A methionine in a loop, just after a histidine and a phenylalanine, marks this site on a SpoIIAA-like protein from Pontibacter. The site also takes in a helix, a strand near the N-terminus and an acidic loop.

Target sequence: MVLHDNIIRLDYNPATDILETSMPDVTHFMLPEVKVCLDVIVTNIRNYDIKKLLLDASNSVIEMEEDDEAYKAIAMKFGMDLMGTRLKRIARVESTNARREAKSAEVRQQANLPMEFRNFSSRDEAMSWLLEMQVA

Starting minibinder, 63 residues: KTYKEVKKLSKEERIERIKKLKKKKLKKIEANRDKFKSDEDYLRLMENLDDFYDQLIEYYEKN

Folding the sequences together gives this model.
């Protein structure tokens, strides 16, 4: 069920309780646009009581160096908002950009999220890991 | 537009950019209405897209 298809695409499968995210139409994001996209993800996780998130970062392009503190604040808020949901697993498909991946790891370590989080190099591996978890 | 070009835009120019993106996306989905399984699926997606773009416009108007 496609819930959004714009700057970010949200596709929820109620049978598996997996929300899949992707960024099909944008080469670059402004940080306020990233913030609204993350807020939409949180809203849908709450509204559908979603337990599993596939966060596909493989195609996202965000220039990090100029807005490093602002990006950290947005990412930390997203993590805090997720703590208020019943989300259990996050599978992130990583980009090929080493600087972005290092920054993501730094933010994740500071956030200390309570749900299970894993990075994957491919969507298929991420999906397989999410599918191992049984849904009620 | 690239990230560096968009970053230099004024508040009003950012709002206009989002309005153009909204119009283009909604028009594309409307042109493909017959590819949806039901009118409910189509209307749900159109409403969600409308709300998303309006949230962005409201954000830029306030900040």
């Amino acid at each position: 069920m496609v819930l959004h298809d714009n700057i970010i695409r949200l596709d929820y499968n109620p049978a598996t309780d997996i929300l899949e995210t992707s960024m099909p139409d944008v080469t670059h994001f402004m940080l306020p646009e990233v913030k609204v996209c993350l807020d939409v993800i949180v809203t849908n996780i709450r509204n559908y009581d979603i337990k599993k998130l596939l966060l596909d970062a493989s195609n996202s392009v965000i220039e990090m160096e100029e807005d490093d503190e602002a990006y950290k604040a947005i990412a930390m808020k997203f993590g805090m908002d997720l703590m208020g949901t019943r989300l259990k697993r996050i599978a992130r498909v990583e980009s090929t950009n080493a600087r972005r991946e290092a920054k993501s790891a730094e933010v994740r370590q500071q956030a200390n999220l309570p749900m299970e989080f894993r990075n994957f190099s491919s969507r298929d591996e991420a999906m397989s890991w999410l599918l191992e978890m049984q849904v009620a | 537009k690239t990230y560096k070009e968009v970053k230099k835009l004024s508040k009003e120019e950012r709002i206009e950019r989002i309005k153009k993106l909204k119009k283009k996306k909604l028009k594309k989905i409307e042109a493909n209405r017959d590819k949806f399984k039901s009118d409910e699926d189509y209307l749900r997606l159109m409403e969600n897209l409308d709300d998303f773009y309006d949230q962005l416009i409201e954000y830029y108007e306030k900040n």

All structures and outcomes here come from computation, not from experiment. Each mutant is made from the current lead, the best design so far, and every mutation is in the binder.

## Mutant 1: Y59->E

Y59 lies in helix 3, with unknown contacts because the starting design cannot be placed reliably on the target. Against that design, Y59->E likely wins on binding by a wide margin. E59 rests against target P32, K35 and V36 and forms a salt bridge with K35, a pairing that may anchor the helix. This becomes the current lead.

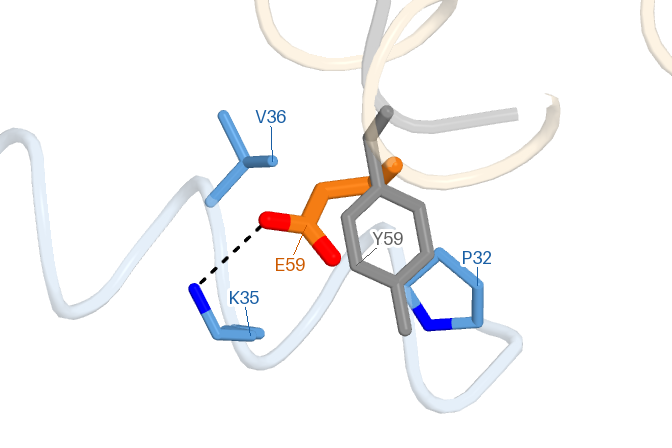
Y59->E beside target P32, K35 and V36, with the old side chain gray, the new one orange and target residues blue. Dashes in these pictures mark polar contacts in a single prediction; the discussion ignores those that don't recur across predictions.

## Mutant 2: K7->H and F52->N

In helix 1, K7 touches target M30 and pairs with target E65. In helix 3, F52 nestles among target H4, N6, I7, V36, C37 and V40. Predicted affinity declines steeply, and no dependable complex emerges. Polar asparagine probably suits that partly greasy patch poorly, though losing the lysine may also matter.

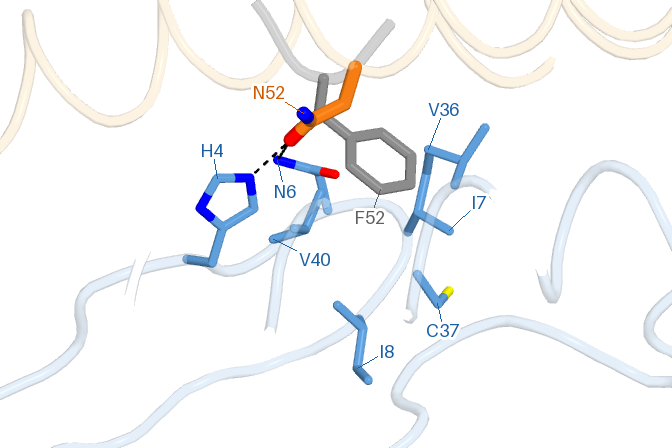
F52->N among target H4, N6, I7, V36, C37 and V40.

## Mutant 3: R14->Y and N48->I

R14, in helix 2, only grazes target M30. N48, in helix 3, hydrogen-bonds to the backbone of target L3 and touches target H4. The modelled grip is far looser, with no settled placement. Isoleucine's side chain cannot make that hydrogen bond, a plausible cause, but the tyrosine's effect cannot be separated out.

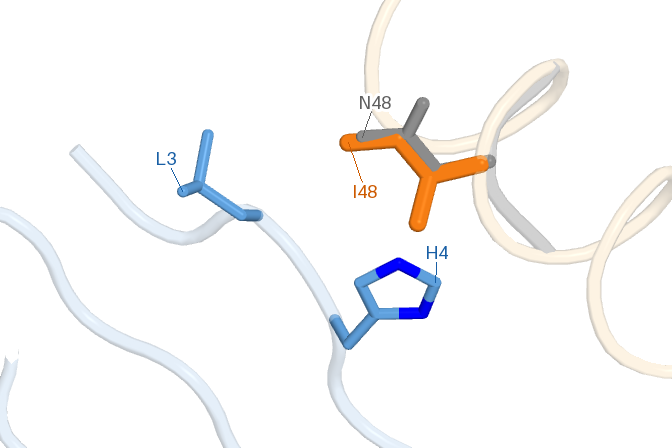
N48->I near target L3 and H4, overlaid on the earlier pose.

## Mutant 4: R14->K

Lysine replaces the arginine that brushes target M30, keeping the positive charge. In this model, the binder appears no better or worse at binding. K14 makes equally faint contact, suggesting a peripheral position, and binder Y60 lets go of target E33 at no evident cost. The current lead keeps R14.

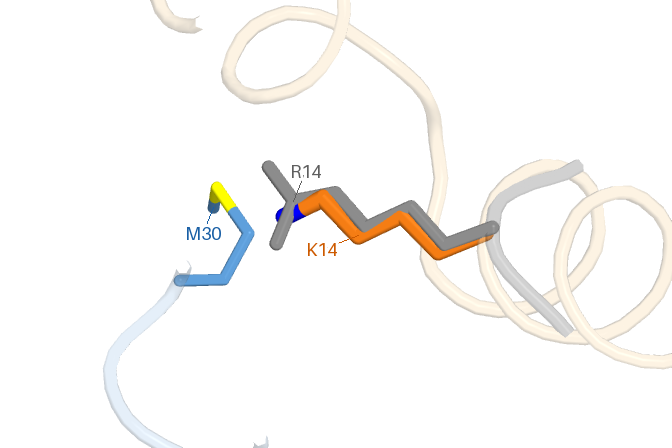
R14->K beside target M30.

## Mutant 5: Y3->W and E59->W

Y3, in helix 1, lies against target M30 and E65, while E59 touches target P32 and V36 and pairs with target K35. The two tryptophans produce much weaker predicted binding and no credible docking. The salt bridge is necessarily lost, and either large ring may be hard to accommodate.

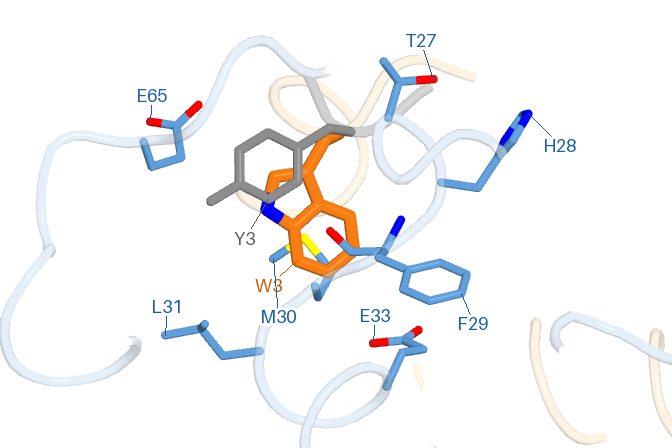
Y3->W near target F29, M30 and E65, overlaid on the earlier pose.

## Mutant 6: L45->Y and N48->Y

Both helix 3 residues touch target H4, and N48 also bonds to the backbone of target L3. The expected hold is far looser, and the binder's position becomes uncertain. Two aromatic rings may crowd the target strand. Both mutants that remove N48 fare badly, although neither tests it alone.

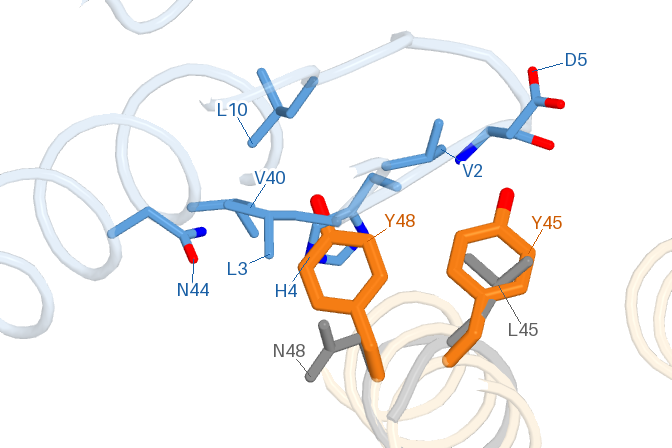
L45->Y and N48->Y near target V2, L3, H4 and D5, overlaid on the earlier pose.

## Mutant 7: R14->K and L45->R

R14 skims target M30, and L45 leans on target H4. Against the current lead, the pair likely wins on binding. K14 still hardly reaches the target, but R45 now lies along target V2 and L3. Elsewhere, binder Y3 gains target E63, while binder K25 loses its bond to the backbone of target D5.

Since R14->K alone was neutral, L45->R probably supplies the gain, perhaps because a long, flexible side chain suits the strand. Both mutations are carried forward.

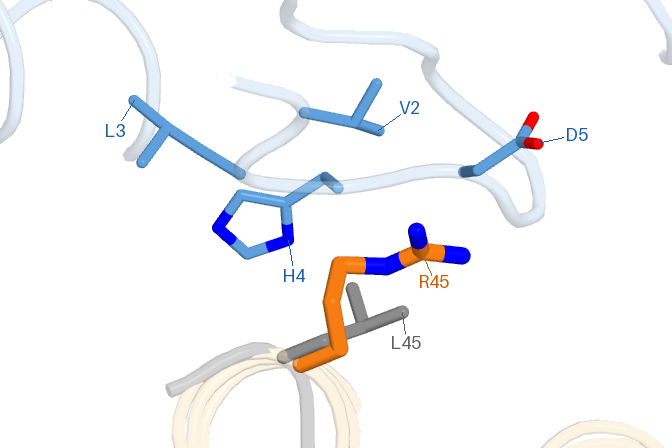
L45->R beside target V2, L3, H4 and D5.

## Mutant 8: L49->F and L56->E

In helix 3, L49 touches target N6, and L56 meets target P32, E33 and V36. Computed affinity falls sharply, leaving no trustworthy complex. A glutamate here would face both a nonpolar surface and the like charge of target E33, and the phenylalanine may add crowding.

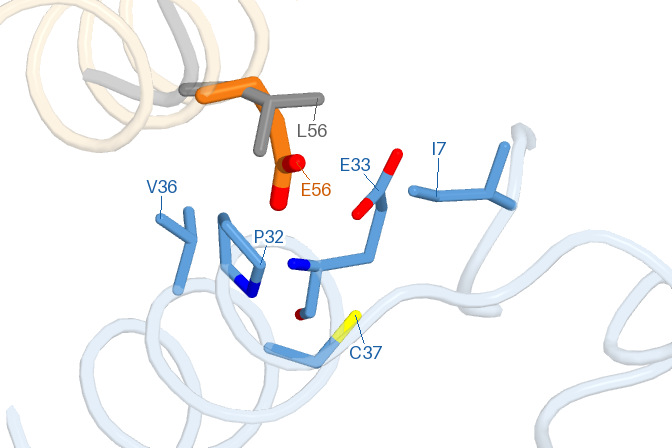
L56->E near target P32, E33 and V36, overlaid on the earlier pose.

## Mutant 9: L56->V

This mutation shortens the leucine resting on target P32, E33 and V36. The predicted grip is looser than before. V56 keeps target E33 and V36 but misses P32, and binder R44, R45 and F52 lose touch with target M1, L3 and H4, respectively. In this background, the smaller residue may change how helix 3 sits.

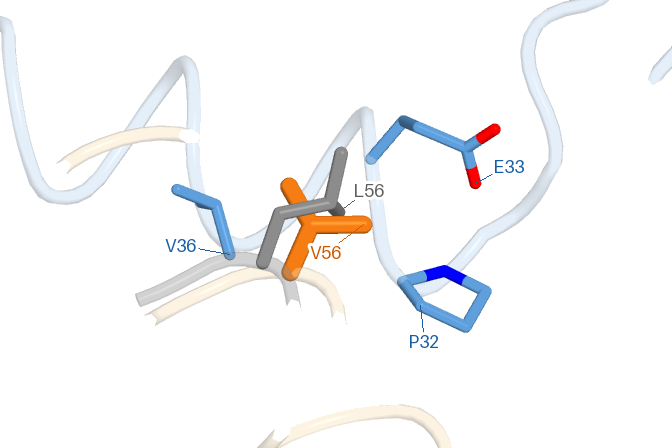
L56->V beside target P32, E33 and V36.

## Mutant 10: K1->H

K1, in the binder's N-terminal loop, makes only glancing contact with target H28. In this model, K1->H appears to leave binding about the same. H1 has no lasting target contact, so the chain end probably contributes little. The current lead is unchanged.

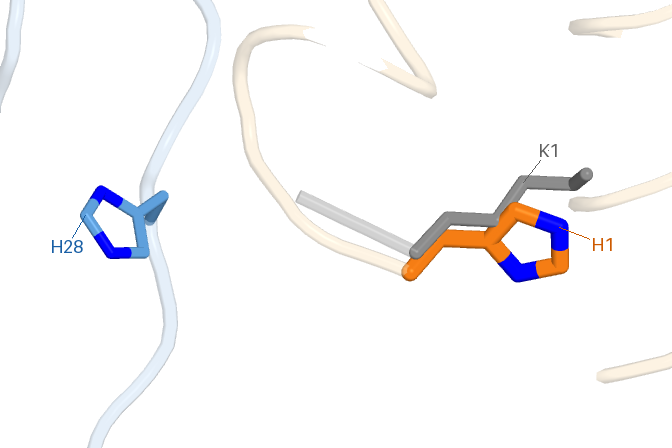
K1->H near target H28.

## Mutant 11: R45->Q and L56->V

R45 lies along target V2 and L3, and L56 covers target P32, E33 and V36. Together the mutations produce weaker predicted binding. Q45 hydrogen-bonds to the backbone of target D5, and V56 again misses target P32. New polar contacts form with target H28 and D67, but binder F52 loses target H4 and V40. The added bonds apparently do not repay the lost packing.

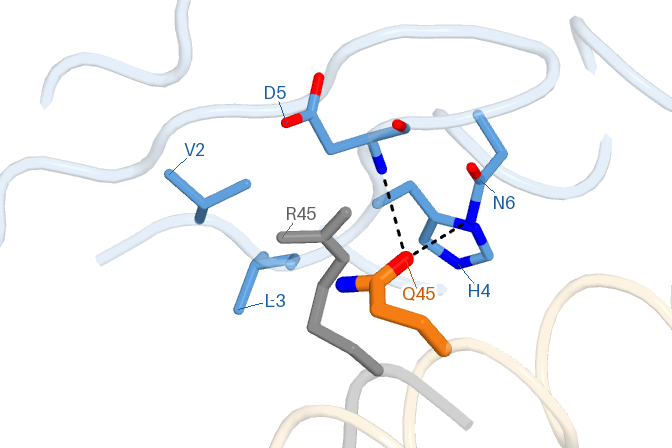
R45->Q beside target V2, L3 and D5.

## Mutant 12: K1->N and Y53->Q

K1 grazes target H28, while Y53, in helix 3, rests on target N6. The modelled hold is looser. N1 keeps the faint contact, but Q53 has no stable target partner. Binder R44, R45 and N48 lose packing near the target's N-terminus, although binder K25 gains a salt bridge with target D5. Position 1 tolerated histidine, so the missing tyrosine ring is the likelier cause.

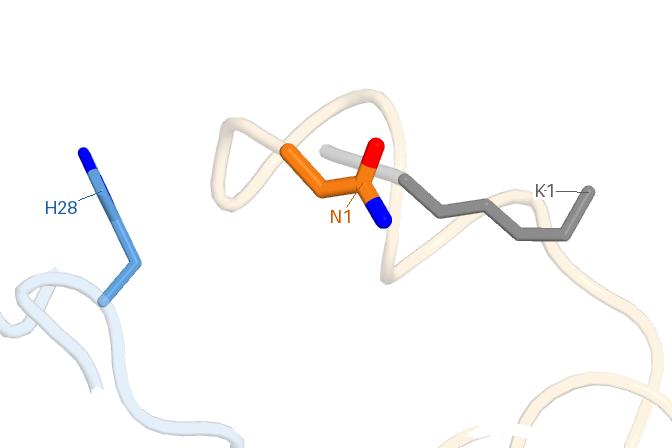
K1->N near target H28.

## Mutant 13: L56->F

An aromatic ring replaces the leucine facing target P32, E33 and V36. Against the current lead, L56->F likely loses heavily on binding, and no reliable arrangement is found. Phenylalanine is also hydrophobic, so size or shape is the probable problem: there seems to be little room against the target helix.

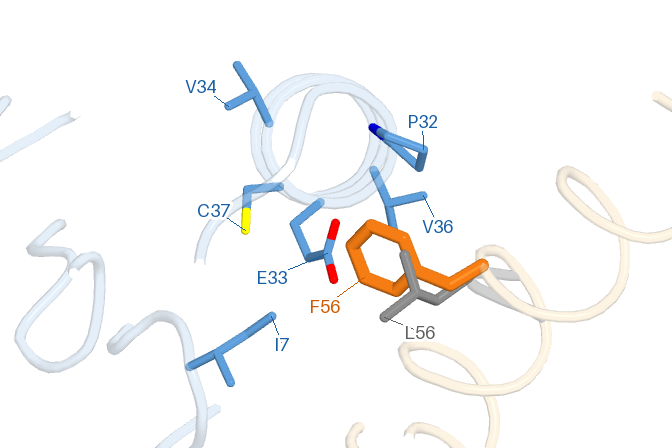
L56->F near target P32, E33 and V36, overlaid on the earlier pose.

## Mutant 14: L49->A and L56->V

Two leucines shrink: L49, against target N6, and L56, against target P32, E33 and V36. Predicted affinity improves over the current lead. A49 scarcely reaches target N6, and V56 retains target E33 and V36. Helix 2 engages, with binder R17 forming a salt bridge to target E33, binder I18 touching that same glutamate, and binder K25 regaining the backbone of target D5. Binder R45 gives up its packing on the strand.

L56->V alone was a loss, so L49->A makes the difference, at least alongside valine. Trimming both may let the helices settle closer to the target. Both mutations join the current lead.

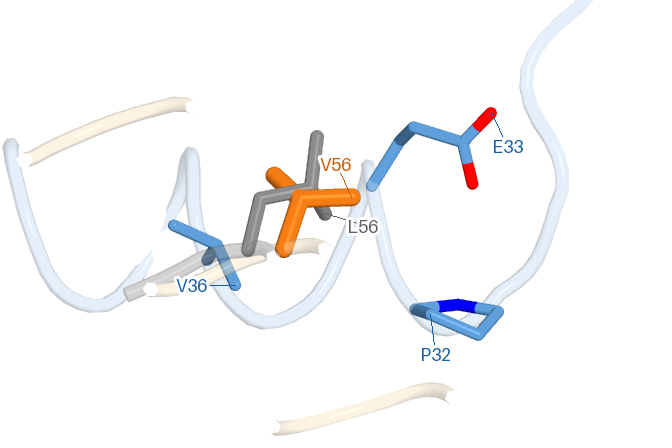
L56->V with target P32, E33 and V36.

## Mutant 15: F36->A and Y53->A

F36 sits in a binder loop without persistent target contact, and Y53 touches target N6. The computed grip is far looser. Neither alanine holds a target contact. The loss at position 53 echoes mutant 12, but F36 may support the binder's own fold, so the blame cannot be divided.

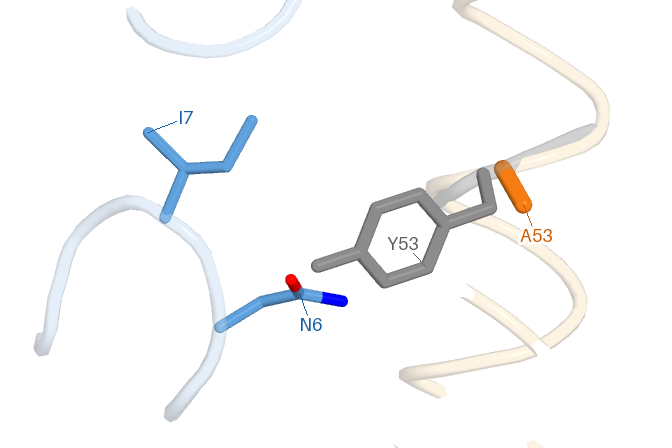
Y53->A near target N6 and I7.

## Mutant 16: F52->Y

This adds a hydroxyl to the ring surrounded by target H4, N6, I7, V36, C37 and V40. In this model, the binder appears much worse at binding. Y52 keeps those neighbors except V40, while binder R44 loses its backbone bonds to target V2 and L3, and binder Y53 leaves target N6. Burying a hydroxyl is costly, and accommodating it may displace the helix.

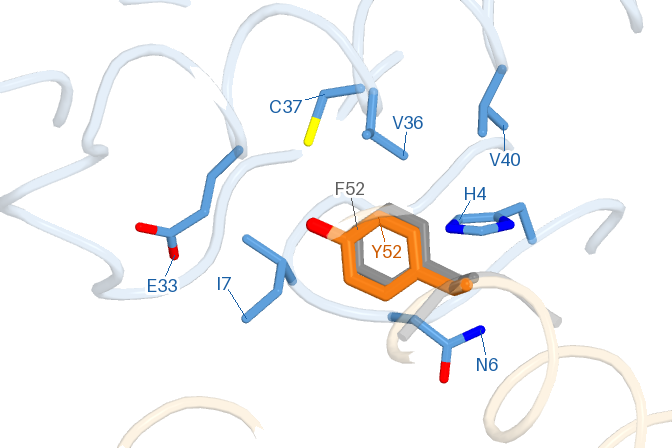
F52->Y among target H4, N6, I7, V36, C37 and V40.

## Mutant 17: I18->W and F52->D

I18, in helix 2, touches target E33, and F52 fills the patch around target I7 and V36. The pair produces far weaker predicted binding, with no convincing complex. A charge in that patch is probably unfavorable, consistent with the other polar replacements, and tryptophan may also obstruct helix 2.

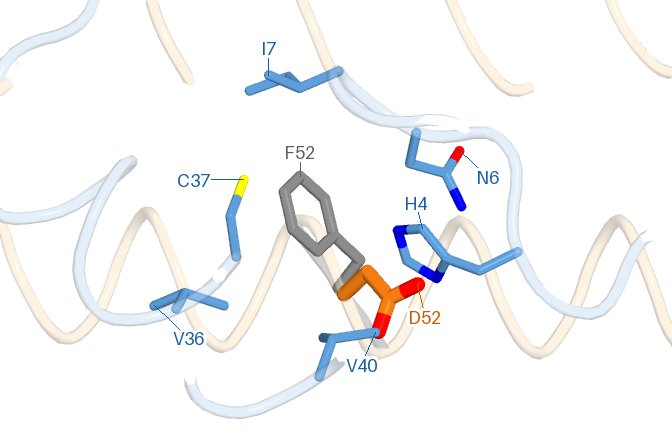
F52->D near target I7, V36, C37 and V40, overlaid on the earlier pose.

## Mutant 18: Y3->F and R45->I

Y3 touches target M30, E63 and E65, while R45 now only brushes target V2 and D5. The expected hold is looser. F3 keeps only target M30, and I45 has no stable contact. Binder R44 and N48 also lose their bonds to the target strand's backbone. Either mutation could be responsible, since each removes a polar group from surroundings that may favor one.

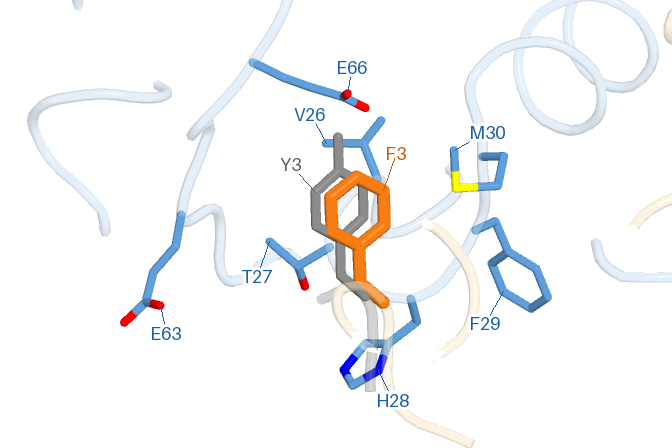
Y3->F near target M30, E63 and E66.

## Mutant 19: F52->V

Valine replaces the ring that spans target H4, N6, I7, V36, C37 and V40. The predicted grip is about as tight as before. V52 touches only target N6 and I7, and contacts shift elsewhere, including a new backbone bond between binder Y3 and target T27. The contacts do not readily explain the tie, but staying nonpolar may matter more than size here. F52 is retained.

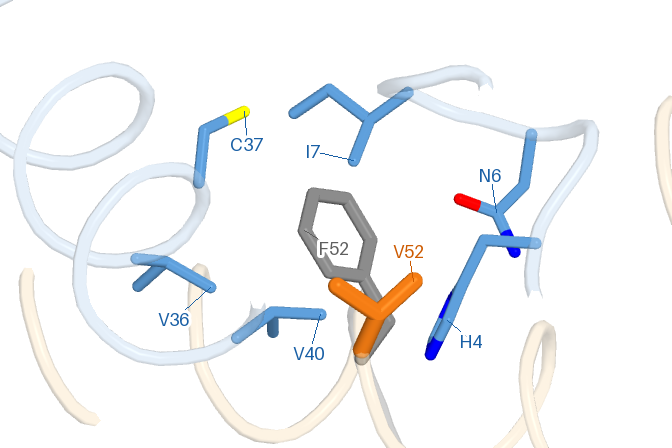
F52->V among target H4, N6, I7, V36, C37 and V40.

## What the target wants

The best design is mutant 14, predicted to bind far better than the start. It carries R14->K, L45->R, L49->A, L56->V and Y59->E.

Final sequence: KTYKEVKKLSKEEKIERIKKLKKKKLKKIEANRDKFKSDEDYLRRMENADDFYDQVIEEYEKN

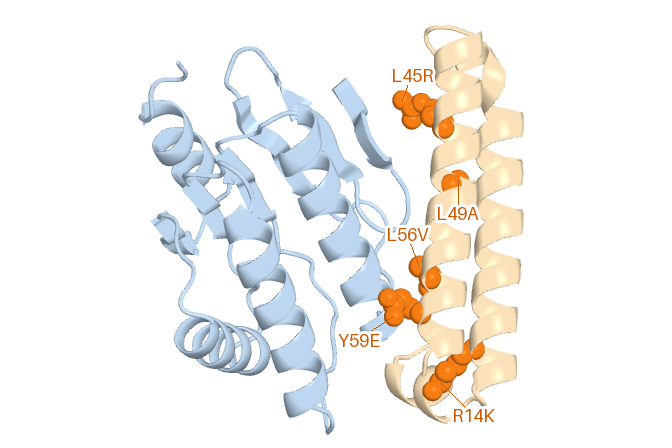
The final complex, with the target pale blue, the binder pale orange and side chains that differ from the start as orange spheres.

The predictions favor an interface carried by binder helix 3. Position 59 does best with glutamate, paired with target K35. Position 52 takes a nonpolar side chain, phenylalanine or valine, near target I7. Position 56 suits a modest aliphatic residue against target E33 and V36, with valine favored only when alanine occupies position 49.

Along the target strand, the models favor arginine at binder position 45, with binder R44 and N48 bonding to the backbone and binder Y53 resting on target N6, though none was mutated alone. Around this core, binder R17, I18 and Y60 meet target E33, while binder Y3 and K7 cover target M30 and the acidic loop. Positions 1 and 14 appear to contribute little.

The clearest things to avoid are a polar group at 52 and an aromatic ring at 56. Paired mutations also argue, less directly, against an acid at 56, losing N48 or Y53, and crowding positions 45, 48, 49 or 59 with large rings.